Variants of a minibinder against archease

The target is the protein archease from Methanococcales.

Target sequence: MYEYFETMADMGIIAKGNTLNEAFSESAKALTNLMVDINTIEKKIKKQFTISSEDEYSLLYDFLTELLILIDSEFSLFCQYDIDITVHKNNENEQEYILKCVAYGEELDKTKHQPKEEVKAITYHKMEIKNDNNEYNIRFIVDL

Starting binder sequence: VGRNFFIDDEDLTEEELLEEFENALDFIIEQFLIRLERPRRRGRDFERKARELGEKYGHYLEKAIEYYAERFEAMAERRAQ

Here is the predicted structure of the unmutated complex.
């Protein structure tokens, strides 16, 4: 007798907002809450960064991946994400998306912040960004 | 990514800490290369964008190295007892 079992679970996230900025912010909060209880994070520090991409999908991927990098490189957790996305035409008449983020949080404190899931990567698998009736819906899948 | 949350430094071996460090650096470098190789097209701005990307990711690598250097020092201090 033999049987198969899954050895890795992916996690799907759905985030919504009335604007693209809000939907991206909710995506970041959902990712954070997957890794730690976001309600345990206090706003003691802030970090600013800018992402430039050619479309909304790569912008989301790069933004969420940058958050993973910042956690590992600065040993910090964030609970609020102020996002400003602008779209421009470059000199070659191609779209360029600029995302500016101010993230608020604190240094990780192992006595305070309890880990939940280890996120290994953001994926493009089944990624979707839709605007339907002035509501943005974002779906993405992360590797655990 | 996020494995740092689970680390009780007292329970880590030196080999495990080194593996964690290598994985963090590999992730950062992989993301740099993905972004560097993601051209819809290449133009006059490629060199500038590549330099800016290299500076940002170089900073991330420096921060990660500093963080892990502190952890290795702490481990060495505990074992000097």
């Amino acid at each position: 007798m033999y049987e198969y079992f899954e050895t890795m679970a992916d996690m799907g996230i759905i985030a919504k907002g009335n604007t693209l900025n809000e939907a991206f912010s909710e995506s970041a909060k959902a990712l954070t809450n997957l890794m730690v209880d976001i309600n345990t994070i206090e706003k003691k520090i802030k970090k600013q960064f800018t992402i430039s991409s050619e479309d909304e999908y790569s912008l989301l991927y790069d933004f969420l991946t940058e958050l993973l990098i910042l956690i590992d490189s600065e040993f910090s957790l964030f609970c609020q994400y102020d996002i400003d996305i602008t779209v421009h035409k470059n000199n070659e008449n191609e779209q360029e998306y600029i995302l500016k983020c101010v993230a608020y949080g604190e240094e990780l404190d192992k006595t305070k912040h309890q880990p939940k899931e280890e996120v290994k990567a953001i994926t493009y698998h089944k990624m979707e960004i839709k605007n339907d009736n002035n509501e943005y819906n974002i779906r993405f899948i992360v590797d655990l | 990514v996020g494995r740092n949350f689970f680390i009780d430094d007292e329970d880590l071996t030196e080999e495990e800490l080194l593996e964690e460090f290598e994985n963090a650096l590999d992730f950062i470098i992989e993301q740099f290369l993905i972004r560097l190789e993601r051209p819809r097209r290449r133009g006059r701005d490629f060199e500038r964008k590549a330099r800016e990307l290299g500076e940002k990711y170089g900073h991330y690598l420096e921060k990660a190295i500093e963080y892990y250097a502190e952890r290795f020092e702490a481990m060495a201090e505990r074992r000097a007892q």

All structures and binding outcomes here are computational predictions, and none has been measured.

1. Does the binder mutation Phe6→Leu compromise binding relative to the starting design? Result: No, it is a predicted improvement. In the binder's N-terminal loop, Phe6 rests against target Pro115 and Glu118, while Leu6 keeps only Pro115. Elsewhere, binder Gln31 and Arg38 gain hydrogen bonds to target Tyr61 and Tyr124, respectively, so the smaller side chain may let the binder settle better. This candidate becomes the reference, the best design so far, on which further mutations are made.

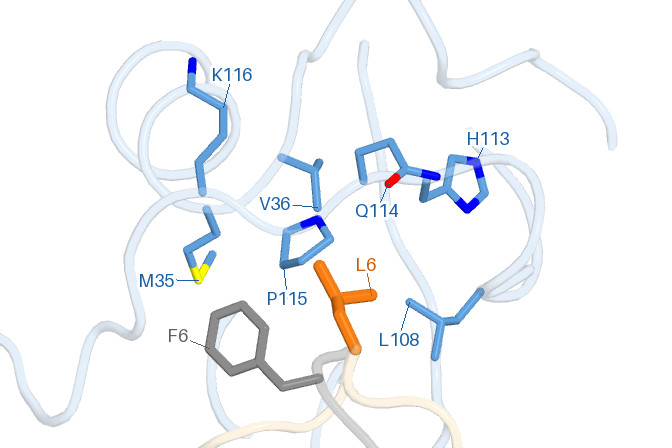
Phe6→Leu near target Val36, Leu108 and Pro115, with the old side chain gray, the new one orange and target residues blue. Throughout, dashed lines are the polar contacts of just the one model drawn; the description keeps to bonds found in a majority of the models.

2. What is the binding verdict on Tyr67→Asn? Result: Favorable, with stronger binding predicted. In helix 2, both side chains lie against target Phe75, but asparagine adds a hydrogen bond to the backbone of target Ser73. Binder Tyr68 and Arg71 also come into contact with Phe75, suggesting that the short amide allows a closer fit. The mutation joins the reference.

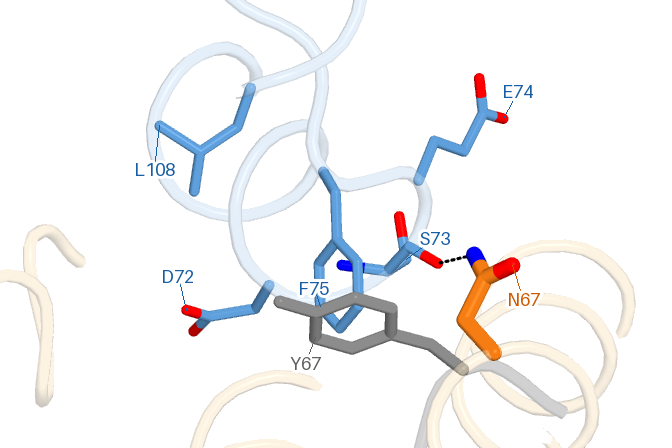
Tyr67→Asn beside target Ser73, Glu74 and Phe75.

3. Does the Asp8→Asn candidate gain or lose affinity compared with the reference? Result: Neither; predicted affinity is conserved. Binder loop residue Asp8 has no steady partner in this reference, and Asn8 only grazes target Lys110, so removing the charge appears to matter little here. Asp8 stays.

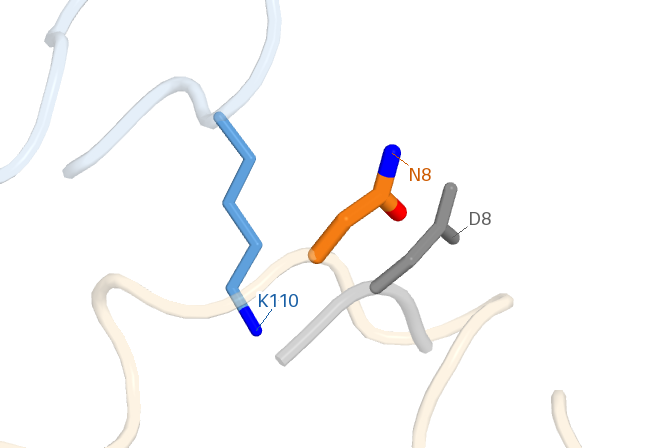
Asp8→Asn with target Lys110.

4. Does Arg40→Ala compromise binding? Result: No, it is predicted to match the reference. In the loop between the binder's helices, Arg40 only brushes target Glu54, whereas alanine sits against it. The arginine forms no salt bridge with that acid, which may be why its charge is dispensable. The reference is unchanged.

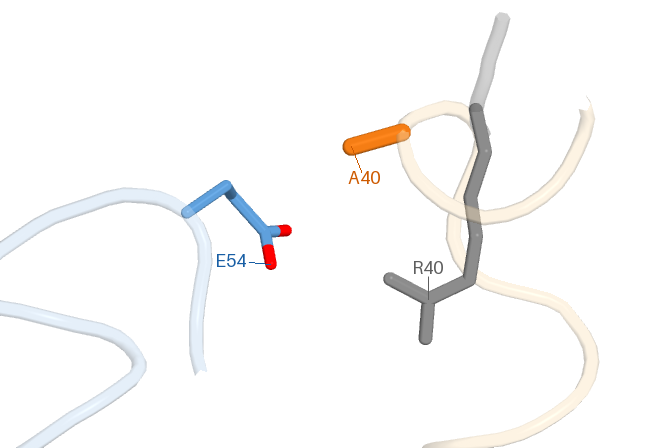
Arg40→Ala with target Glu54.

5. What is the verdict on Asp9→Asn, Tyr57→Arg and Tyr60→Gln together? Result: Unfavorable, with far weaker binding predicted. Binder loop position 9 loses its salt bridge to target Lys110. In helix 2, Arg57 keeps the contact with target Ile69 and adds a salt bridge to Glu66. Gln60 still hydrogen-bonds to Glu66 and touches Ile69, but lacks the tyrosine's packing against target Glu66, Leu70 and Ser73. The binder shifts, separating its Arg3 from target Asp72 and its Phe27 from Thr65. Lost aromatic surface is a plausible cause, although no single mutation can be blamed. None is kept.

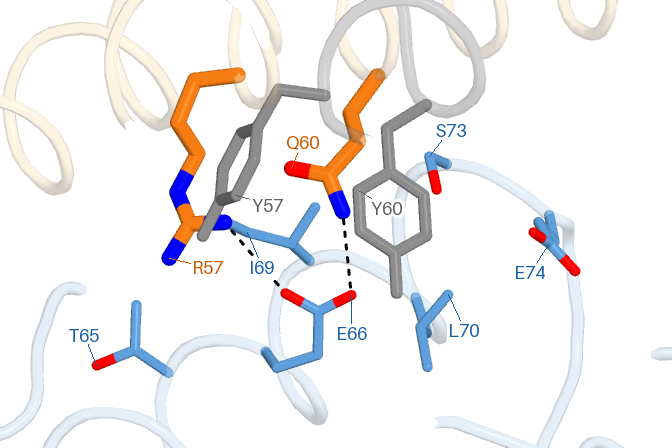
Tyr60→Gln and Tyr57→Arg near target Glu66, Ile69, Leu70 and Ser73.

6. Does the Arg44→Lys candidate gain or lose affinity? Result: Neither; computed affinity is about the same. Arg44, in helix 2, skims target Glu92, and Lys44 makes a backbone hydrogen bond to it. The exchange preserves the positive charge at what looks like a peripheral site. The reference retains Arg44.

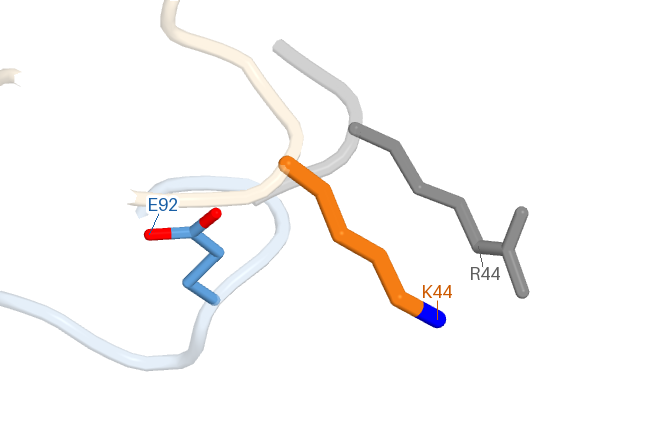
Arg44→Lys with target Glu92.

7. Do Arg3→Pro, Ile7→Leu and Arg71→Gly together compromise binding? Result: Yes, predicted binding is far weaker. Binder loop residue Arg3 forms a salt bridge with target Asp72 and a hydrogen bond to the backbone of Lys120. Proline can supply neither, and lies against target Met35 and Ile71 instead. Position 7 trades a faint contact with target Lys110 for packing against Phe75, while Gly71 in helix 2 gives up the arginine's contact with Phe75. Losing Arg3's polar bonds may be costly, and glycine may loosen the helix, but the effects cannot be separated. The reference stands.

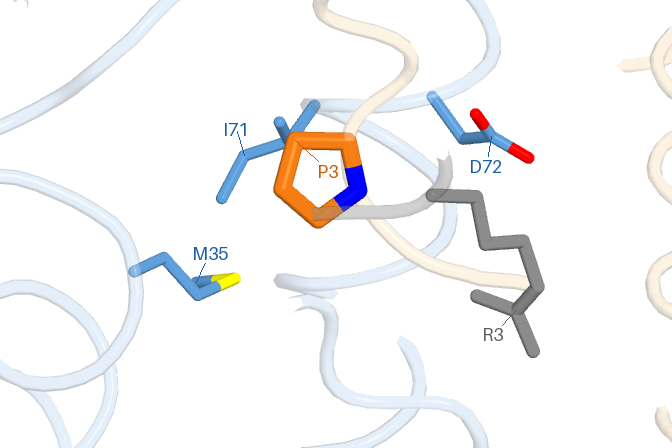
Arg3→Pro near target Met35, Ile71 and Asp72, with the old binder laid onto the new pose.

8. What is the binding verdict on Phe27→Val? Result: Unfavorable, with weaker binding expected. From binder helix 1, Phe27 covers Thr65, Leu68 and Ile69, a largely nonpolar patch on a target helix. Valine only just reaches Ile69, and the salt bridge from binder Arg3 to target Asp72 also disappears. Valine is hydrophobic but apparently too short for this patch, and Phe27 stays.

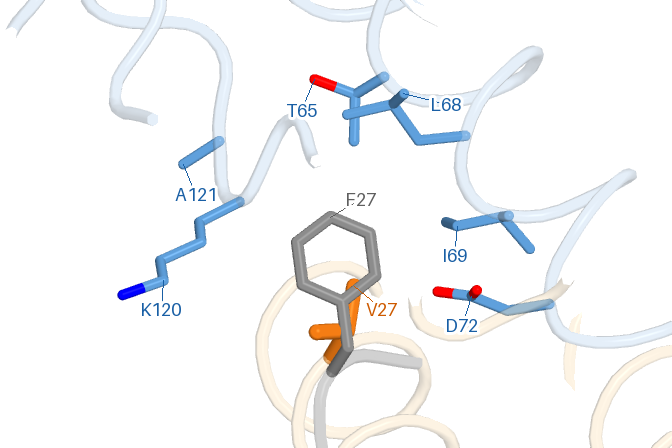
Phe27→Val facing target Thr65, Leu68 and Ile69.

9. Does the Phe27→Ala candidate gain or lose affinity? Result: It loses predicted affinity. The ring's contacts with target Thr65, Leu68 and Ile69 give way to a glancing touch on Asp72. Binder His59 gains a hydrogen bond to target Glu74, while binder Arg38 loses one to Tyr124. As with valine, the likely problem is a nonpolar surface left uncovered. The mutation is dropped.

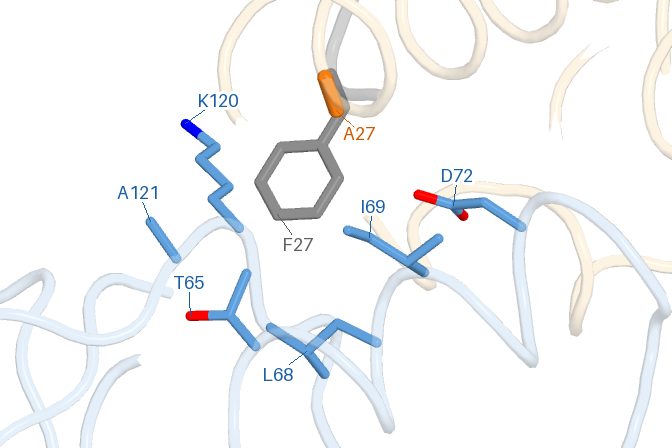
Phe27→Ala facing target Thr65, Leu68, Ile69 and Asp72.

10. Does Val1→Trp compromise binding? Result: No, modelled binding matches the reference. At the binder's N-terminus, valine lightly touches target Asp72, Glu118, Val119 and Lys120. Tryptophan merely grazes Glu118, so its large ring seems to find nowhere to lodge. Binder Arg35 loses its salt bridge to target Glu66 without evident cost. Val1 remains.

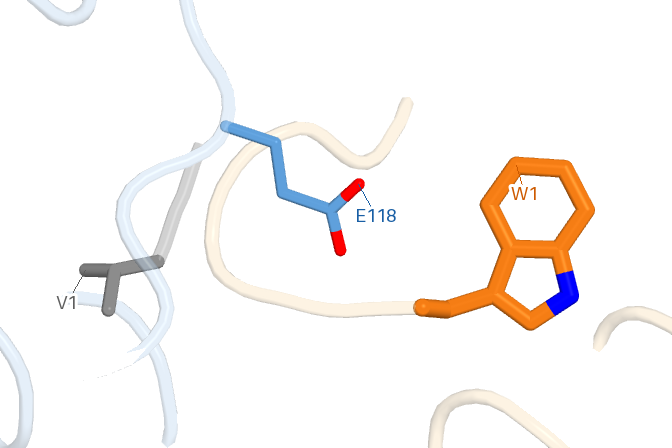
Val1→Trp with target Glu118, the old binder overlaid on the new pose.

11. What is the verdict on combining Phe27→Tyr, Gln31→Met and Arg71→Tyr? Result: Unfavorable, with weaker binding predicted. Each new side chain keeps its predecessor's packing partners on the target: Thr65, Leu68 and Ile69 for Tyr27, Thr65 and Ile69 for its helix 1 neighbour Met31, and Phe75 for Tyr71. The last also removes a positive charge near target Lys110. These contacts do not explain the decline, and no one mutation is isolated. All three are set aside.

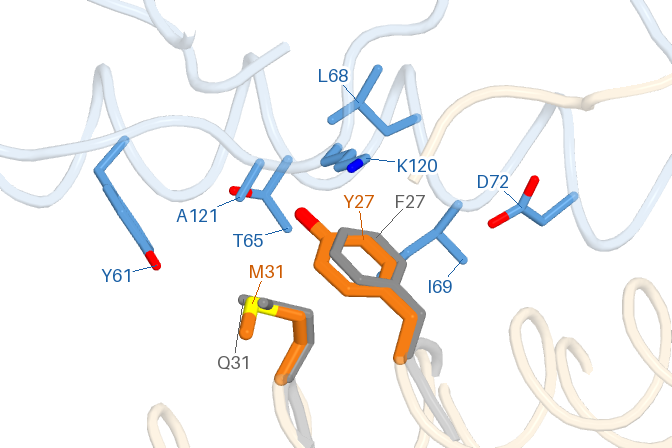
Phe27→Tyr and Gln31→Met near target Thr65, Leu68 and Ile69.

12. Does the Val1→Tyr candidate gain or lose affinity? Result: Neither; affinity is expected to hold. Like tryptophan, tyrosine replaces valine's scattered light contacts with a marginal one to target Glu118, suggesting that this terminal side chain contributes little. The reference is unchanged.

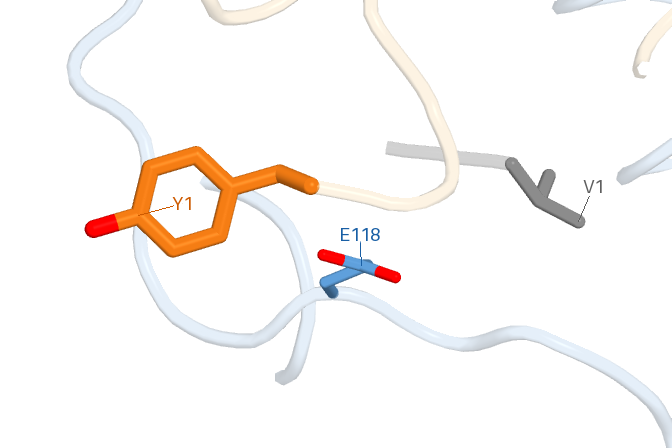
Val1→Tyr with target Glu118, the old binder overlaid on the new pose.

13. Do Phe5→Pro, Glu20→Gln and Ile65→Val together compromise binding? Result: No, they bring a predicted improvement. In the binder loop, Pro5 keeps phenylalanine's contacts with target Ile71 and Leu108 and exchanges Pro115 for Phe75. Positions 20, in helix 1, and 65, in helix 2, have no steady target partner before or after. Binder Asp8 and Glu10 gain salt bridges to target Lys110 and binder Asn4 meets Glu118, although binder Ala24 leaves Asp72. Proline may hold the loop in a helpful shape, but the credit belongs to the set. All three enter the reference.

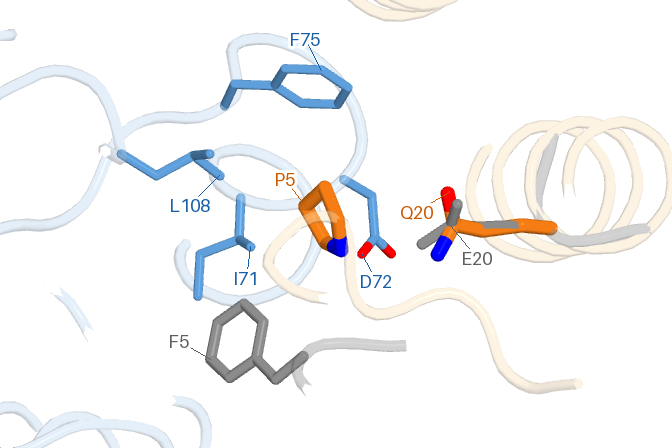
Phe5→Pro and Glu20→Gln with target Ile71, Asp72, Phe75 and Leu108, the old binder laid onto the new pose.

14. What is the binding verdict on Asn67→Tyr, which restores the starting residue? Result: Unfavorable, with weaker binding computed. Tyrosine lies against target Ser73, Glu74 and Phe75, and hydrogen-bonds to the backbone of Glu74 in place of Ser73. Binder Asp8 and Glu10, however, lose their salt bridges to target Lys110, which now has a backbone hydrogen bond from binder Ile7 and the like charge of binder Arg71 nearby. The bulky ring may disturb the wider fit despite its local contacts. Asn67 stays.

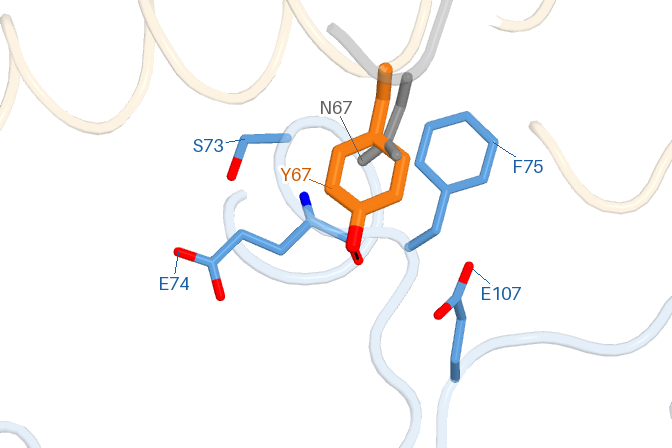
Asn67→Tyr beside target Ser73, Glu74 and Phe75.

15. Does the Arg41→His candidate gain or lose affinity? Result: Neither; predicted affinity is about level. In the loop between the binder's helices, a salt bridge to target Glu94 becomes a hydrogen bond to the same residue, so a polar contact seems to serve as well as a charged one. Arg41 is retained.

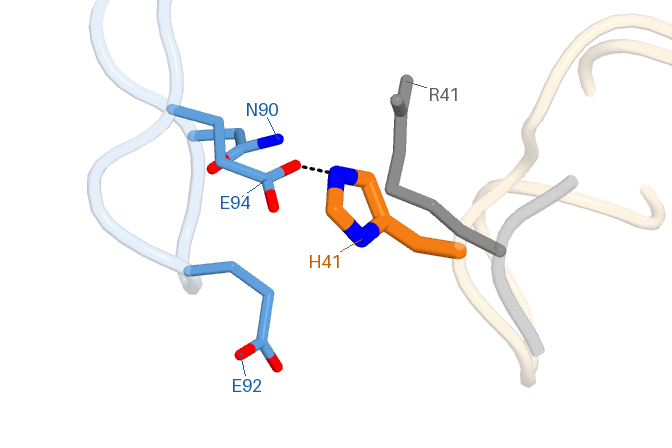
Arg41→His near target Asn90, Glu92 and Glu94.

16. Does Leu6→Met compromise binding? Result: No, it is predicted to match the reference. Binder Leu6 now nestles among target Val36, Leu108, His113 and Pro115. Methionine gives up His113 and reaches target Met35 and Leu77, while binder Glu10 loses its salt bridge to Lys110. Either nonpolar side chain appears to suit this site, and Leu6 stays.

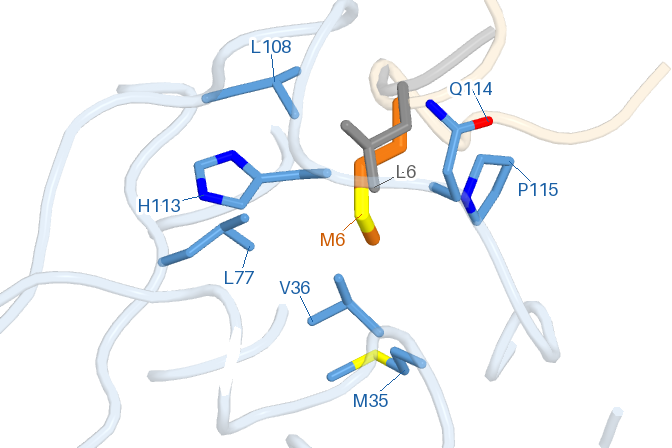
Leu6→Met among target Met35, Val36, Leu77, Leu108 and Pro115.

The best design overall is candidate 13, which carries Phe5→Pro, Phe6→Leu, Glu20→Gln, Ile65→Val and Tyr67→Asn. It is predicted to bind far better than the starting design, and its interface is modelled with confidence.

Final binder sequence: VGRNPLIDDEDLTEEELLEQFENALDFIIEQFLIRLERPRRRGRDFERKARELGEKYGHYLEKAVENYAERFEAMAERRAQ

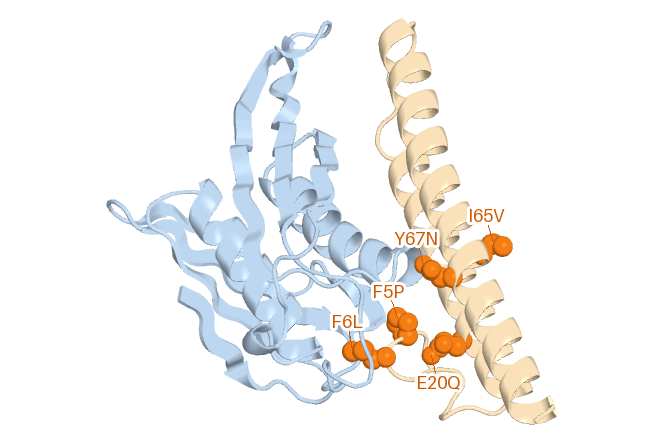
The final complex, with the target pale blue, the binder pale orange and side chains that differ from the start as orange spheres.

The predictions favor a binder that covers the target helix around Thr65, Leu68, Ile69 and Leu70 with large side chains. Phe27 has the clearest support, while Tyr57 and Tyr60 are changed only as part of a group. Positive binder residues meet the surrounding target acids: Arg3 pairs with Asp72, Arg35 and Arg38 with Asp62, and Arg35 and Lys56 with Glu66. Beside target Ser73 and Phe75, compact, polar asparagine is favored at binder position 67. The N-terminal loop fares best with leucine or methionine at position 6, and in the best design it also presents Pro5 to a nonpolar patch and Asp8, Glu10 and Asp11 to target Lys110.

The predictions argue against small side chains at binder position 27, phenylalanine at 6 and tyrosine at 67. They also disfavor the combinations that remove Arg3 or the tyrosines at 57 and 60, and the set of Tyr27, Met31 and Tyr71. The substitutions tried at binder positions 1, 8, 40, 41 and 44 make little predicted difference.